The target is an IrrE N-terminal-like domain-containing protein from Liquorilactobacillus.

Target sequence: MESLVLNSLLKTAAALGIKVIWTKELAAETPAIIALKQRCIIMNLNWHRRNELIFQLAHEIAHLLFKNIGDEVLYECSYAQRALIEANANSGAIKLLLPFYCEQKEREDANAGEFISIFAIPAHLNEEVFSQMKAYYHL

Starting binder: MSEIEKQVREFLRANYDLDEEEFEDLVDFIMAYISRKGFDPNLKDLKDIIKLFNVIKDSLEEK

Predicted structure:
Amino acid sequence: MESLVLNSLLKTAAALGIKVIWTKELAAETPAIIALKQRCIIMNLNWHRRNELIFQLAHEIAHLLFKNIGDEVLYECSYAQRALIEANANSGAIKLLLPFYCEQKEREDANAGEFISIFAIPAHLNEEVFSQMKAYYHL
Amino acid sequence: MSEIEKQVREFLRANYDLDEEEFEDLVDFIMAYISRKGFDPNLKDLKDIIKLFNVIKDSLEEK
């Protein structure tokens, strides 16, 4: 599952004109980030939890997929605006990943906790996962 | 201009010989990074962010 998801996310980035750069030159605590002006995503091969990389990539892709025109003010946004931008990216990352888990499962076999565990989704996003999984099955 | 941005600009001018376009690109990159992470960078943080920028630049030049 992880290999197929990674390949699909890389194809999505390529379709958006985004270069994904894999590097071992960063500290183990440096998460992935999109460089919007350079149109690239930097993925850290030294990241201390390897299973978190797929969600990090999906999160950075979501910044472009759900980004409005004129977002060059990101670094000057208020705290509330920044929190909203990051929440939208988290929501978009879940939306990108859900089909890989849910597409081959009936509603009764789908488990939000299993999905969260597979992609190492941060615990504060539990309610967002529940909400989107319900929507996926039209509940 | 924020106090942090002033400090970033002074640091870059003192330590790097950049043309004006590359200087402004790097300032924008640093400010976007620290804004997204929500922290005040120390000198080590700035060096780490600049290393990231150079990784990007080196990768893009290999087209």
């Amino acid at each position: 599952m992880e290999s197929l998801v990674l390949n699909s996310l890389l194809k999505t980035a390529a379709a958006l004109g985004i270069k994904v750069i894999w590097t071992k030159e960063l500290a183990a605590e440096t998460p992935a980030i999109i460089a919007l002006k350079q149109r690239c995503i930097i993925m850290n091969l030294n990241w201390h939890r390897r299973n978190e990389l797929i969600f990090q990539l999906a999160h950075e892709i979501a910044h472009l997929l759900f980004k409005n025109i004129g977002d060059e003010v990101l670094y000057e946004c208020s705290y509330a605006q920044r929190a909203l931008i990051e929440a939208n990216a988290n929501s978009g990352a879940i939306k990108l990943l859900l089909p890989f888990y849910c597409e081959q499962k009936e509603r009764e076999d789908a488990n939000a906790g299993e999905f969260i565990s597979i992609f190492a989704i941060p615990a504060h996003l539990n309610e967002e996962v529940f909400s989107q999984m319900k929507a996926y099955y039209h509940l | 201009m924020s106090e942090i941005e002033k400090q970033v600009r002074e640091f870059l001018r003192a330590n790097y010989d950049l043309d004006e376009e590359e200087f402004e690109d790097l300032v924008d990159f640093i400010m976007a990074y620290i804004s997204r992470k929500g922290f005040d960078p120390n000198l080590k943080d700035l060096k780490d962010i600049i290393k990231l920028f150079n990784v990007i630049k080196d990768s893009l030049e290999e087209k």

Every structure here, and every verdict on whether a substitution strengthens, weakens or maintains binding, is computed rather than measured.

## Trial 1

Problem: What happens with K37H+I56A+S59I, which changes a loop residue and two positions on the binder's helix 3?

Solution: The modelled interface deteriorates, and the starting design stays. Binder I56 lay against target Q38, C40 and I42, S59 met target K19 and I21, and K37 only grazed the target. The variant cannot be placed reliably. Alanine may leave a gap where isoleucine fitted, but any of the three substitutions could be responsible.

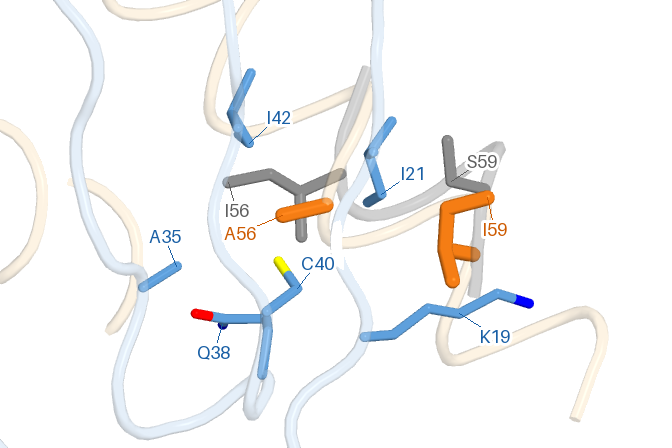
I56A and S59I near target K19, I21, Q38, C40 and I42, with old side chains gray, new ones orange and target residues blue. Only one of the repeated predictions is pictured each time, with dashes for its possible hydrogen bonds; the text counts only contacts that most of the models share.

## Trial 2

Problem: How does the binder respond to R36M+K51E, on helices 2 and 3?

Solution: The pair is predicted to be deleterious and is dropped. Binder R36 formed salt bridges with target E60 and E86, while K51 rested against target E25. No dependable binding geometry emerges, but removing two positive charges and adding a negative one plausibly suits these acidic patches poorly.

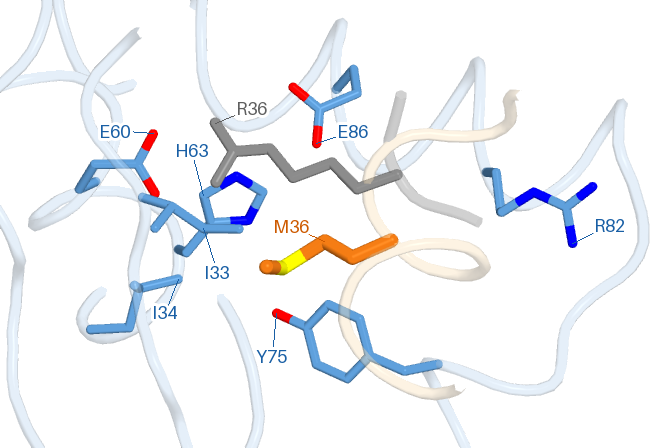
R36M with target I33, E60, H63 and E86.

## Trial 3

Problem: What does L52A+F53H do in the middle of helix 3?

Solution: The modelled interface improves, making this the best design so far. Binder L52 pressed against target L26 and I42, which alanine only brushes, and position 53 has no lasting contact before or after. Elsewhere, binder D48 gains contacts with target L26 and A27, while R36 loses target I33 and its salt bridge to E86. A smaller residue 52 may let the helix settle against the target's loop, though F53H could also contribute.

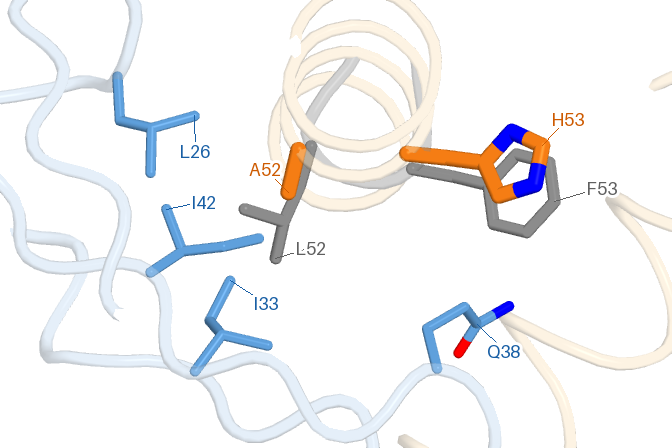
L52A and F53H with target L26, I33, Q38 and I42.

## Trial 4

Problem: What follows from A32N+D48E, which adds an amide to helix 2 and lengthens an acid on helix 3?

Solution: This combination is predicted to be beneficial and is carried forward. Like the aspartate before it, binder E48 lies against target L26, A27 and T30, hydrogen bonding to T30 and the A27 backbone. Binder N32 now skims target L74, and K51 gains target L26. Glutamate's longer reach may make the same bonds more comfortably, but the contacts do not settle the cause.

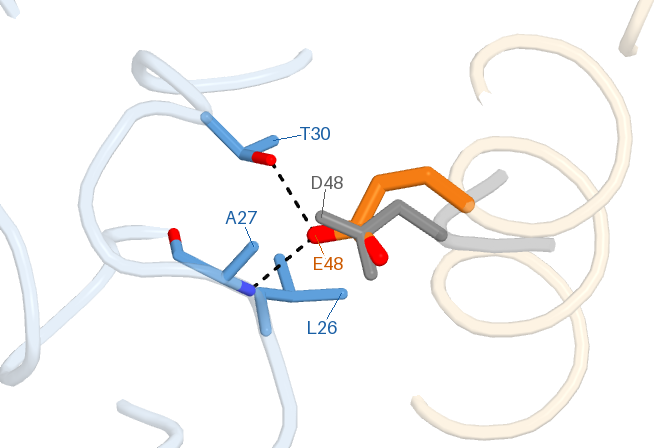
D48E beside target L26, A27 and T30.

## Trial 5

Problem: How does R36G+E48I, removing a charge from each of helices 2 and 3, fare?

Solution: The modelled interface deteriorates sharply, and neither substitution is kept. The variant has no reliable placement. Isoleucine's side chain cannot hydrogen bond to target A27 or T30, as binder E48 did. Glycine gives up the side chain that met target H63 and may also loosen helix 2.

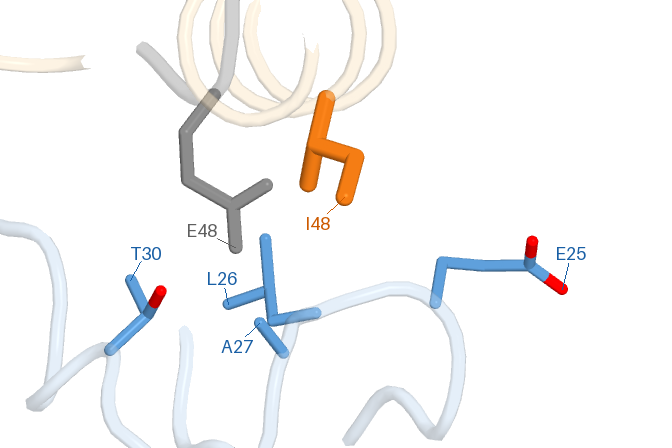
E48I with target E25, L26, A27 and T30.

## Trial 6

Problem: What is the effect of E48L+I56V, both on helix 3?

Solution: They are predicted to be strongly deleterious and are discarded. The bound arrangement becomes uncertain. Valine trims just one carbon from the side chain facing target Q38 and I42, whereas leucine removes the polar group at target A27 and T30, making E48L the likelier cause.

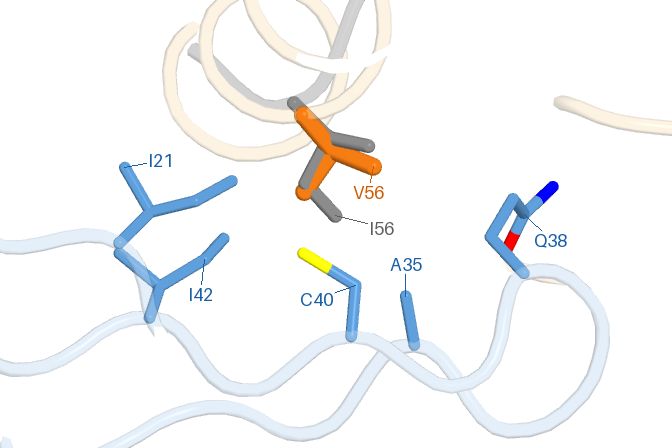
I56V among target Q38, C40 and I42.

## Trial 7

Problem: What comes of shrinking two helix 2 residues with N32A+S35G?

Solution: The change is predicted to be neutral, so the best design so far stands. Binder A32 loses asparagine's faint contact with target L74, and G35 grazes target L74, Y75 and R82 as serine did. Tolerance of A32 hints that D48E mattered more in trial 4, although S35G clouds the comparison.

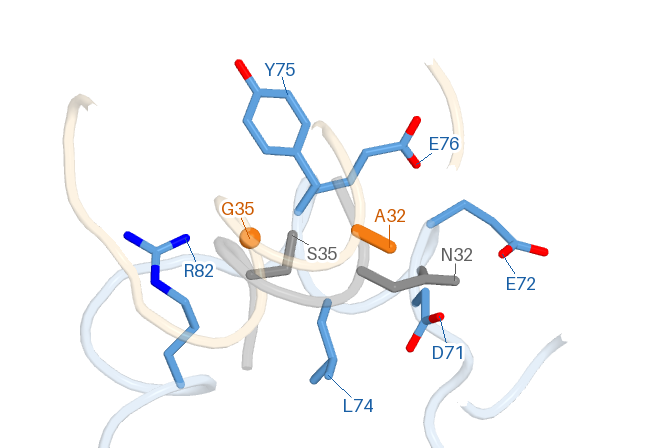
S35G and N32A near target L74, Y75 and R82.

## Trial 8

Problem: Where does F39K+K51R, in the loop after helix 2 and on helix 3, leave the binder?

Solution: The modelled interface holds about level, and the pair is not adopted. Binder R51 keeps target L26 but loses lysine's packing and hydrogen bond with target E25, while position 39 remains unengaged. New contacts elsewhere, with target L74 and L26, may offset the loss.

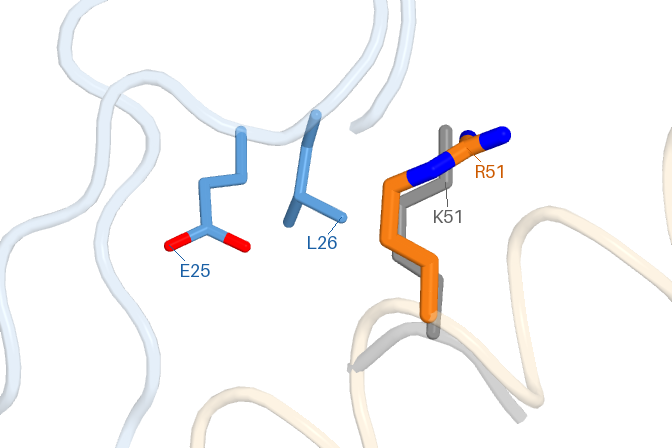
K51R beside target E25 and L26.

## Trial 9

Problem: What happens when helix 3 carries E48L+L60M?

Solution: The modelled interface deteriorates severely, and both are dropped. Binder L60 rested on target Q38, but the variant's position is too uncertain to say what methionine does. E48L has now accompanied two large declines with different partners, which points to lost hydrogen bonds with target A27 and T30.

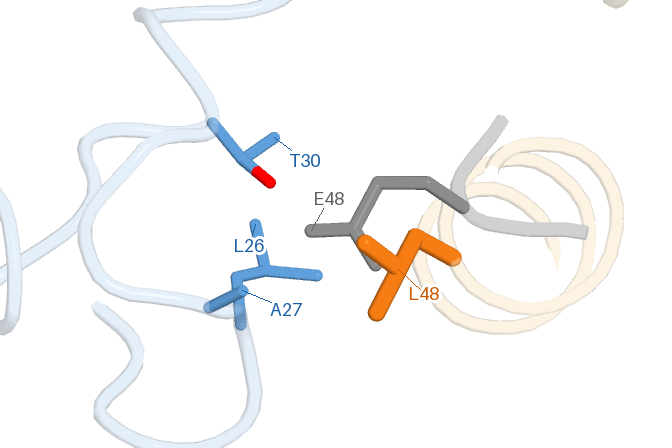
E48L with target L26, A27 and T30.

## Trial 10

Problem: How does S2G+E48M, near the N-terminus and on helix 3, compare?

Solution: It is predicted to be deleterious and is set aside. Binder M48 still touches target T30 but loses L26, A27 and both hydrogen bonds, while binder R36 gains contact with target E86. Position 2 makes no consistent contact, so the loosened hold on the target's loop is the probable explanation.

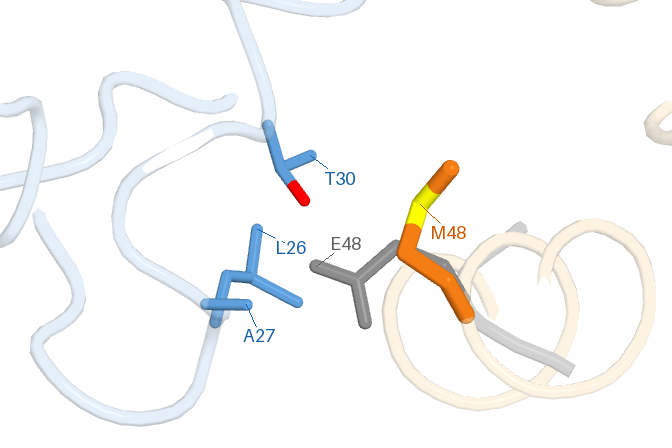
E48M beside target L26, A27 and T30.

## Trial 11

Problem: What does S2R+K51P+S59V, one substitution near the N-terminus and two on helix 3, bring?

Solution: The set is predicted to be highly deleterious and is not kept. Binder K51 had hydrogen bonded to the backbone of target E25, and S59 to target K19. There is no trustworthy model of the new contacts. Proline within a helix is the natural suspect, though valine also removes serine's hydroxyl.

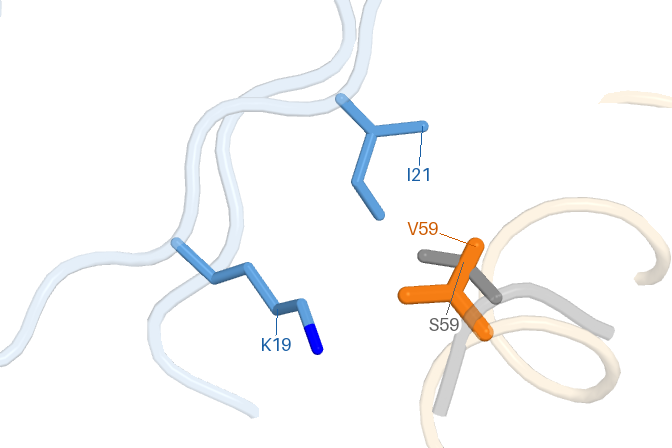
S59V with target K19 and I21.

## Trial 12

Problem: What results from F39N+K44R, in the loop and early in helix 3?

Solution: The modelled interface is about as good as before, and the best design so far remains. Binder R44 loses lysine's salt bridge with target E29, while N39 brushes target R82 and D28 gains a hydrogen bond to target Y75. Either these balance, or the salt bridge contributes little.

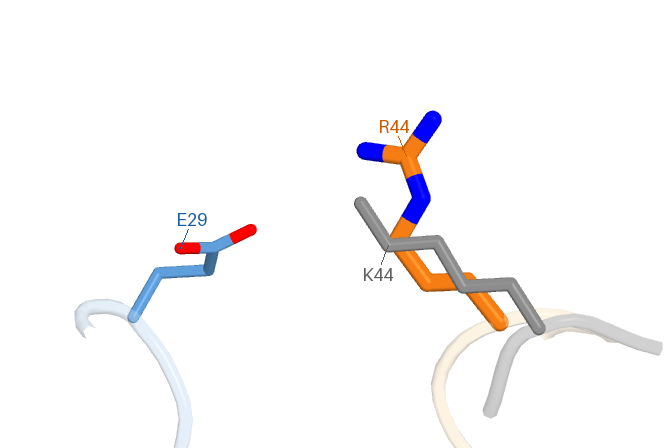
K44R with target E29.

## Trial 13

Problem: How does N32Q+F39Y+E48M, spanning helix 2, the loop and helix 3, perform?

Solution: The modelled interface deteriorates, so all three are left behind. Binder Q32 reaches target L36, and Y39 lightly meets target Y79 and R82. However, M48 again retains only its packing against target T30, and binder S59 loses a hydrogen bond to target K19. The additions apparently cannot replace what glutamate provided.

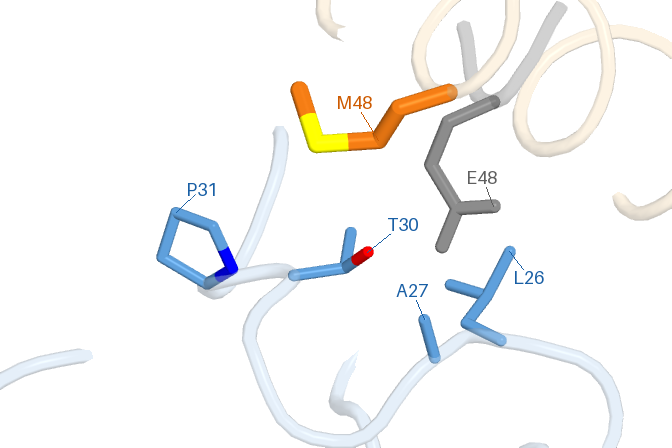
E48M near target L26, A27, T30 and P31.

## Trial 14

Problem: What if D28Q+K37Y removes charges from helix 2 and the following loop?

Solution: The pair is predicted to be neutral and is not retained. Both old residues made only glancing contacts, as does Q28. Binder Y37 lies against target P31 and hydrogen bonds to the backbone of target A32, and binder R36 gains a hydrogen bond to target H59. Extra contacts need not mean stronger predicted binding.

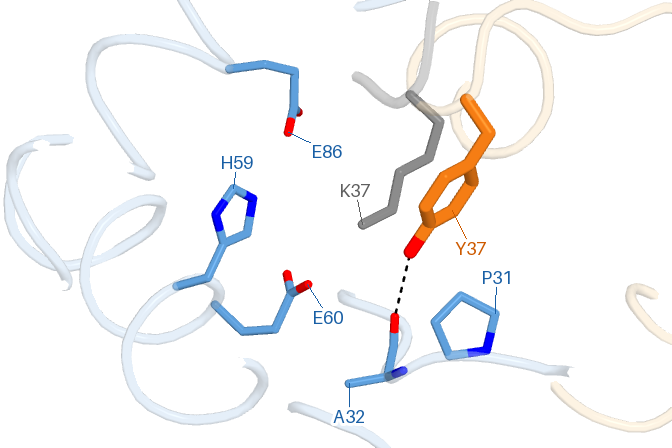
K37Y with target P31, A32, H59 and E60.

## Trial 15

Problem: What do the conservative substitutions R36K+V55I+I56V do on helices 2 and 3?

Solution: The modelled interface improves, and all three enter the best design so far. Each position keeps its partners and finds more: binder K36 adds target I34 and L36, I55 adds target L26, and V56 adds target C40. Binder D28 and D40 gain hydrogen bonds to target Y75 and Y79 respectively, while K51 lets go of target E25. Changing shape while preserving chemistry may refine the fit, but no single substitution can take the credit.

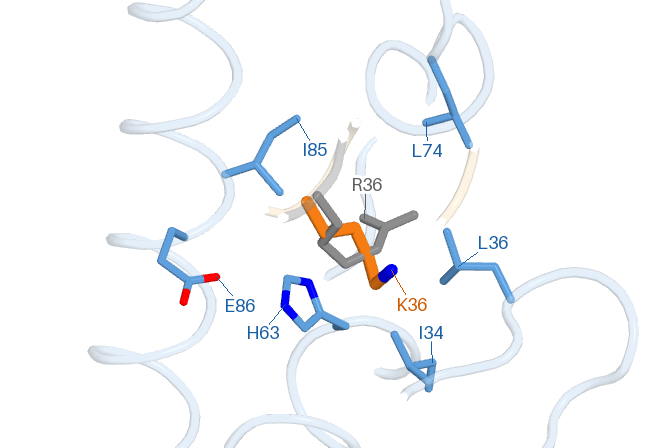
R36K among target I34, L36 and H63.

## Trial 16

Problem: What happens with K51H+A52L, which returns the original leucine to helix 3?

Solution: This is predicted to be deleterious, so K51 and A52 stay. Binder H51 trades target L26 for hydrogen bonds with E25, and L52 trades target I33 for L26 and I42. The binder shifts, gaining contacts at target L74 and Y75, but K36 loses target I34 and L36, and D40 its hydrogen bond to target Y79. Together with trial 3, this suggests that bulk at position 52 seats the binder less favorably.

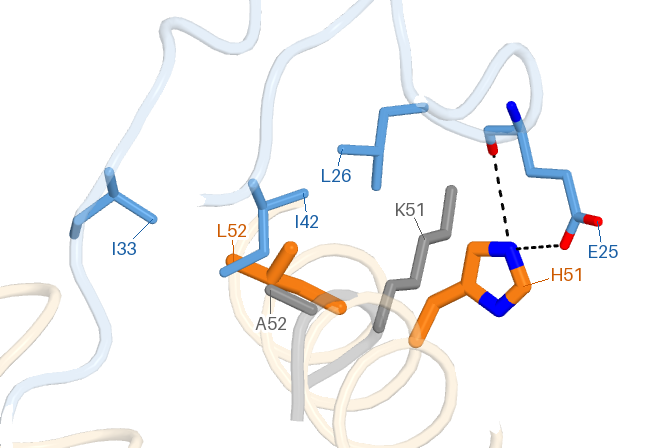
A52L and K51H with target E25, L26, I33 and I42.

## Trial 17

Problem: How does K36R+S59I, restoring arginine on helix 2 and placing isoleucine late in helix 3, fare?

Solution: The modelled interface neither improves nor deteriorates appreciably, and the pair is passed over. Binder R36 keeps target L36 and H63 but not I34. Binder I59 exchanges serine's hydrogen bonds with target K19 for packing, while still touching I21. Unless the effects cancel, neither lysine at 36 nor those bonds seems essential.

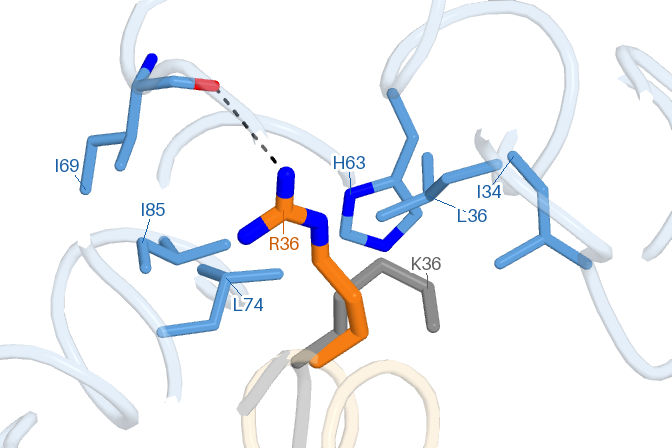
K36R near target I34, L36 and H63.

## Trial 18

Problem: What is the effect of F39N+K63R, in the loop and at the C-terminus?

Solution: It is predicted to be neutral, leaving the best design so far in place. Binder residue 39 hydrogen bonds to target R82 through its backbone in both versions, which probably explains why the side chain can vary. Residue 63 has no persistent partner either way.

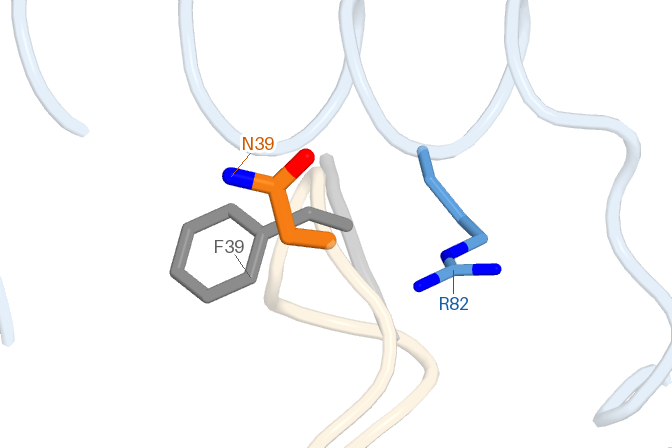
F39N beside target R82.

## Trial 19

Problem: What does S59F+K63Q do, late in helix 3 and at the C-terminus?

Solution: The pair is predicted to be beneficial and is kept. Binder F59 gives up serine's hydrogen bonds to target K19 and lies against K19 and I21, while position 63 stays unengaged. The ring may cover the nonpolar parts of those side chains more fully, although it was never tested without K63Q.

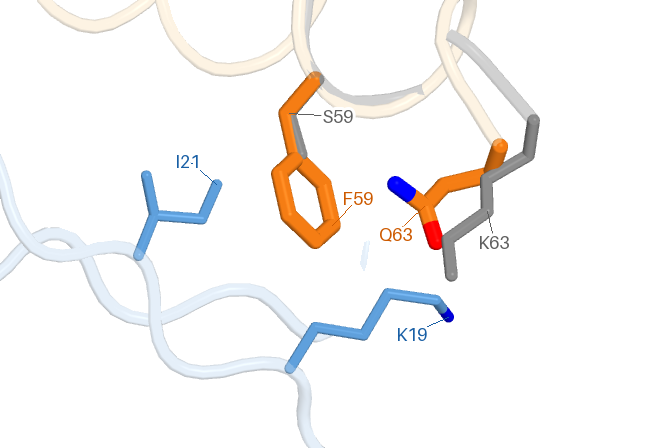
S59F and K63Q with target K19 and I21.

## What this target wants from a binder

The best design overall comes from trial 19, and its modelled interface is confidently placed and greatly improved over the start. It carries A32N+R36K+D48E+L52A+F53H+V55I+I56V+S59F+K63Q.

Final binder: MSEIEKQVREFLRANYDLDEEEFEDLVDFIMNYISKKGFDPNLKDLKEIIKAHNIVKDFLEEQ

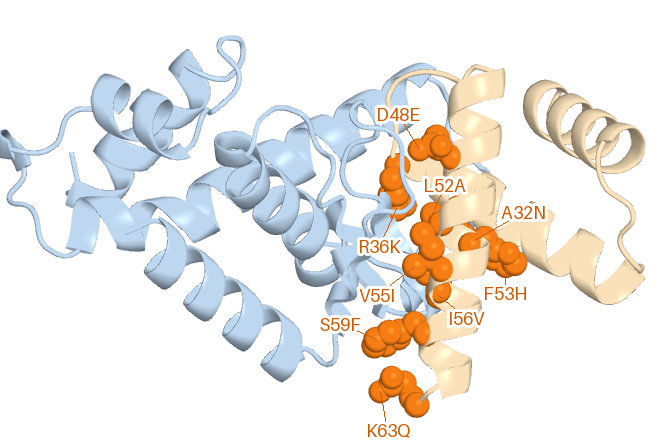
The final complex, with the target pale blue, the binder pale orange and side chains that differ from the start as orange spheres.

The predictions most clearly favor an acidic side chain at binder position 48, where glutamate hydrogen bonds to target T30 and the A27 backbone. Along the rest of helix 3, they favor a small residue at 52 against target I33, branched nonpolar residues at 55 and 56 against target T23, L26, C40 and I42, and probably an aromatic ring at 59 over target K19 and I21.

On helix 2, the favored designs keep lysine or arginine at 36, beside target H63. In the final model, binder D28 pairs with target K37 and Y75, and binder D40 with target Y79 and R82. The binder's loop also holds target R82 through its backbone, and the side chain at 39 appears free to vary.

The predictions argue against hydrophobic replacements at 48, since every variant with isoleucine, leucine or methionine there deteriorated. More tentatively, because the substitutions always came in groups, they disfavor leucine at 52, loss of the positive charge at 36, and proline or glutamate at 51.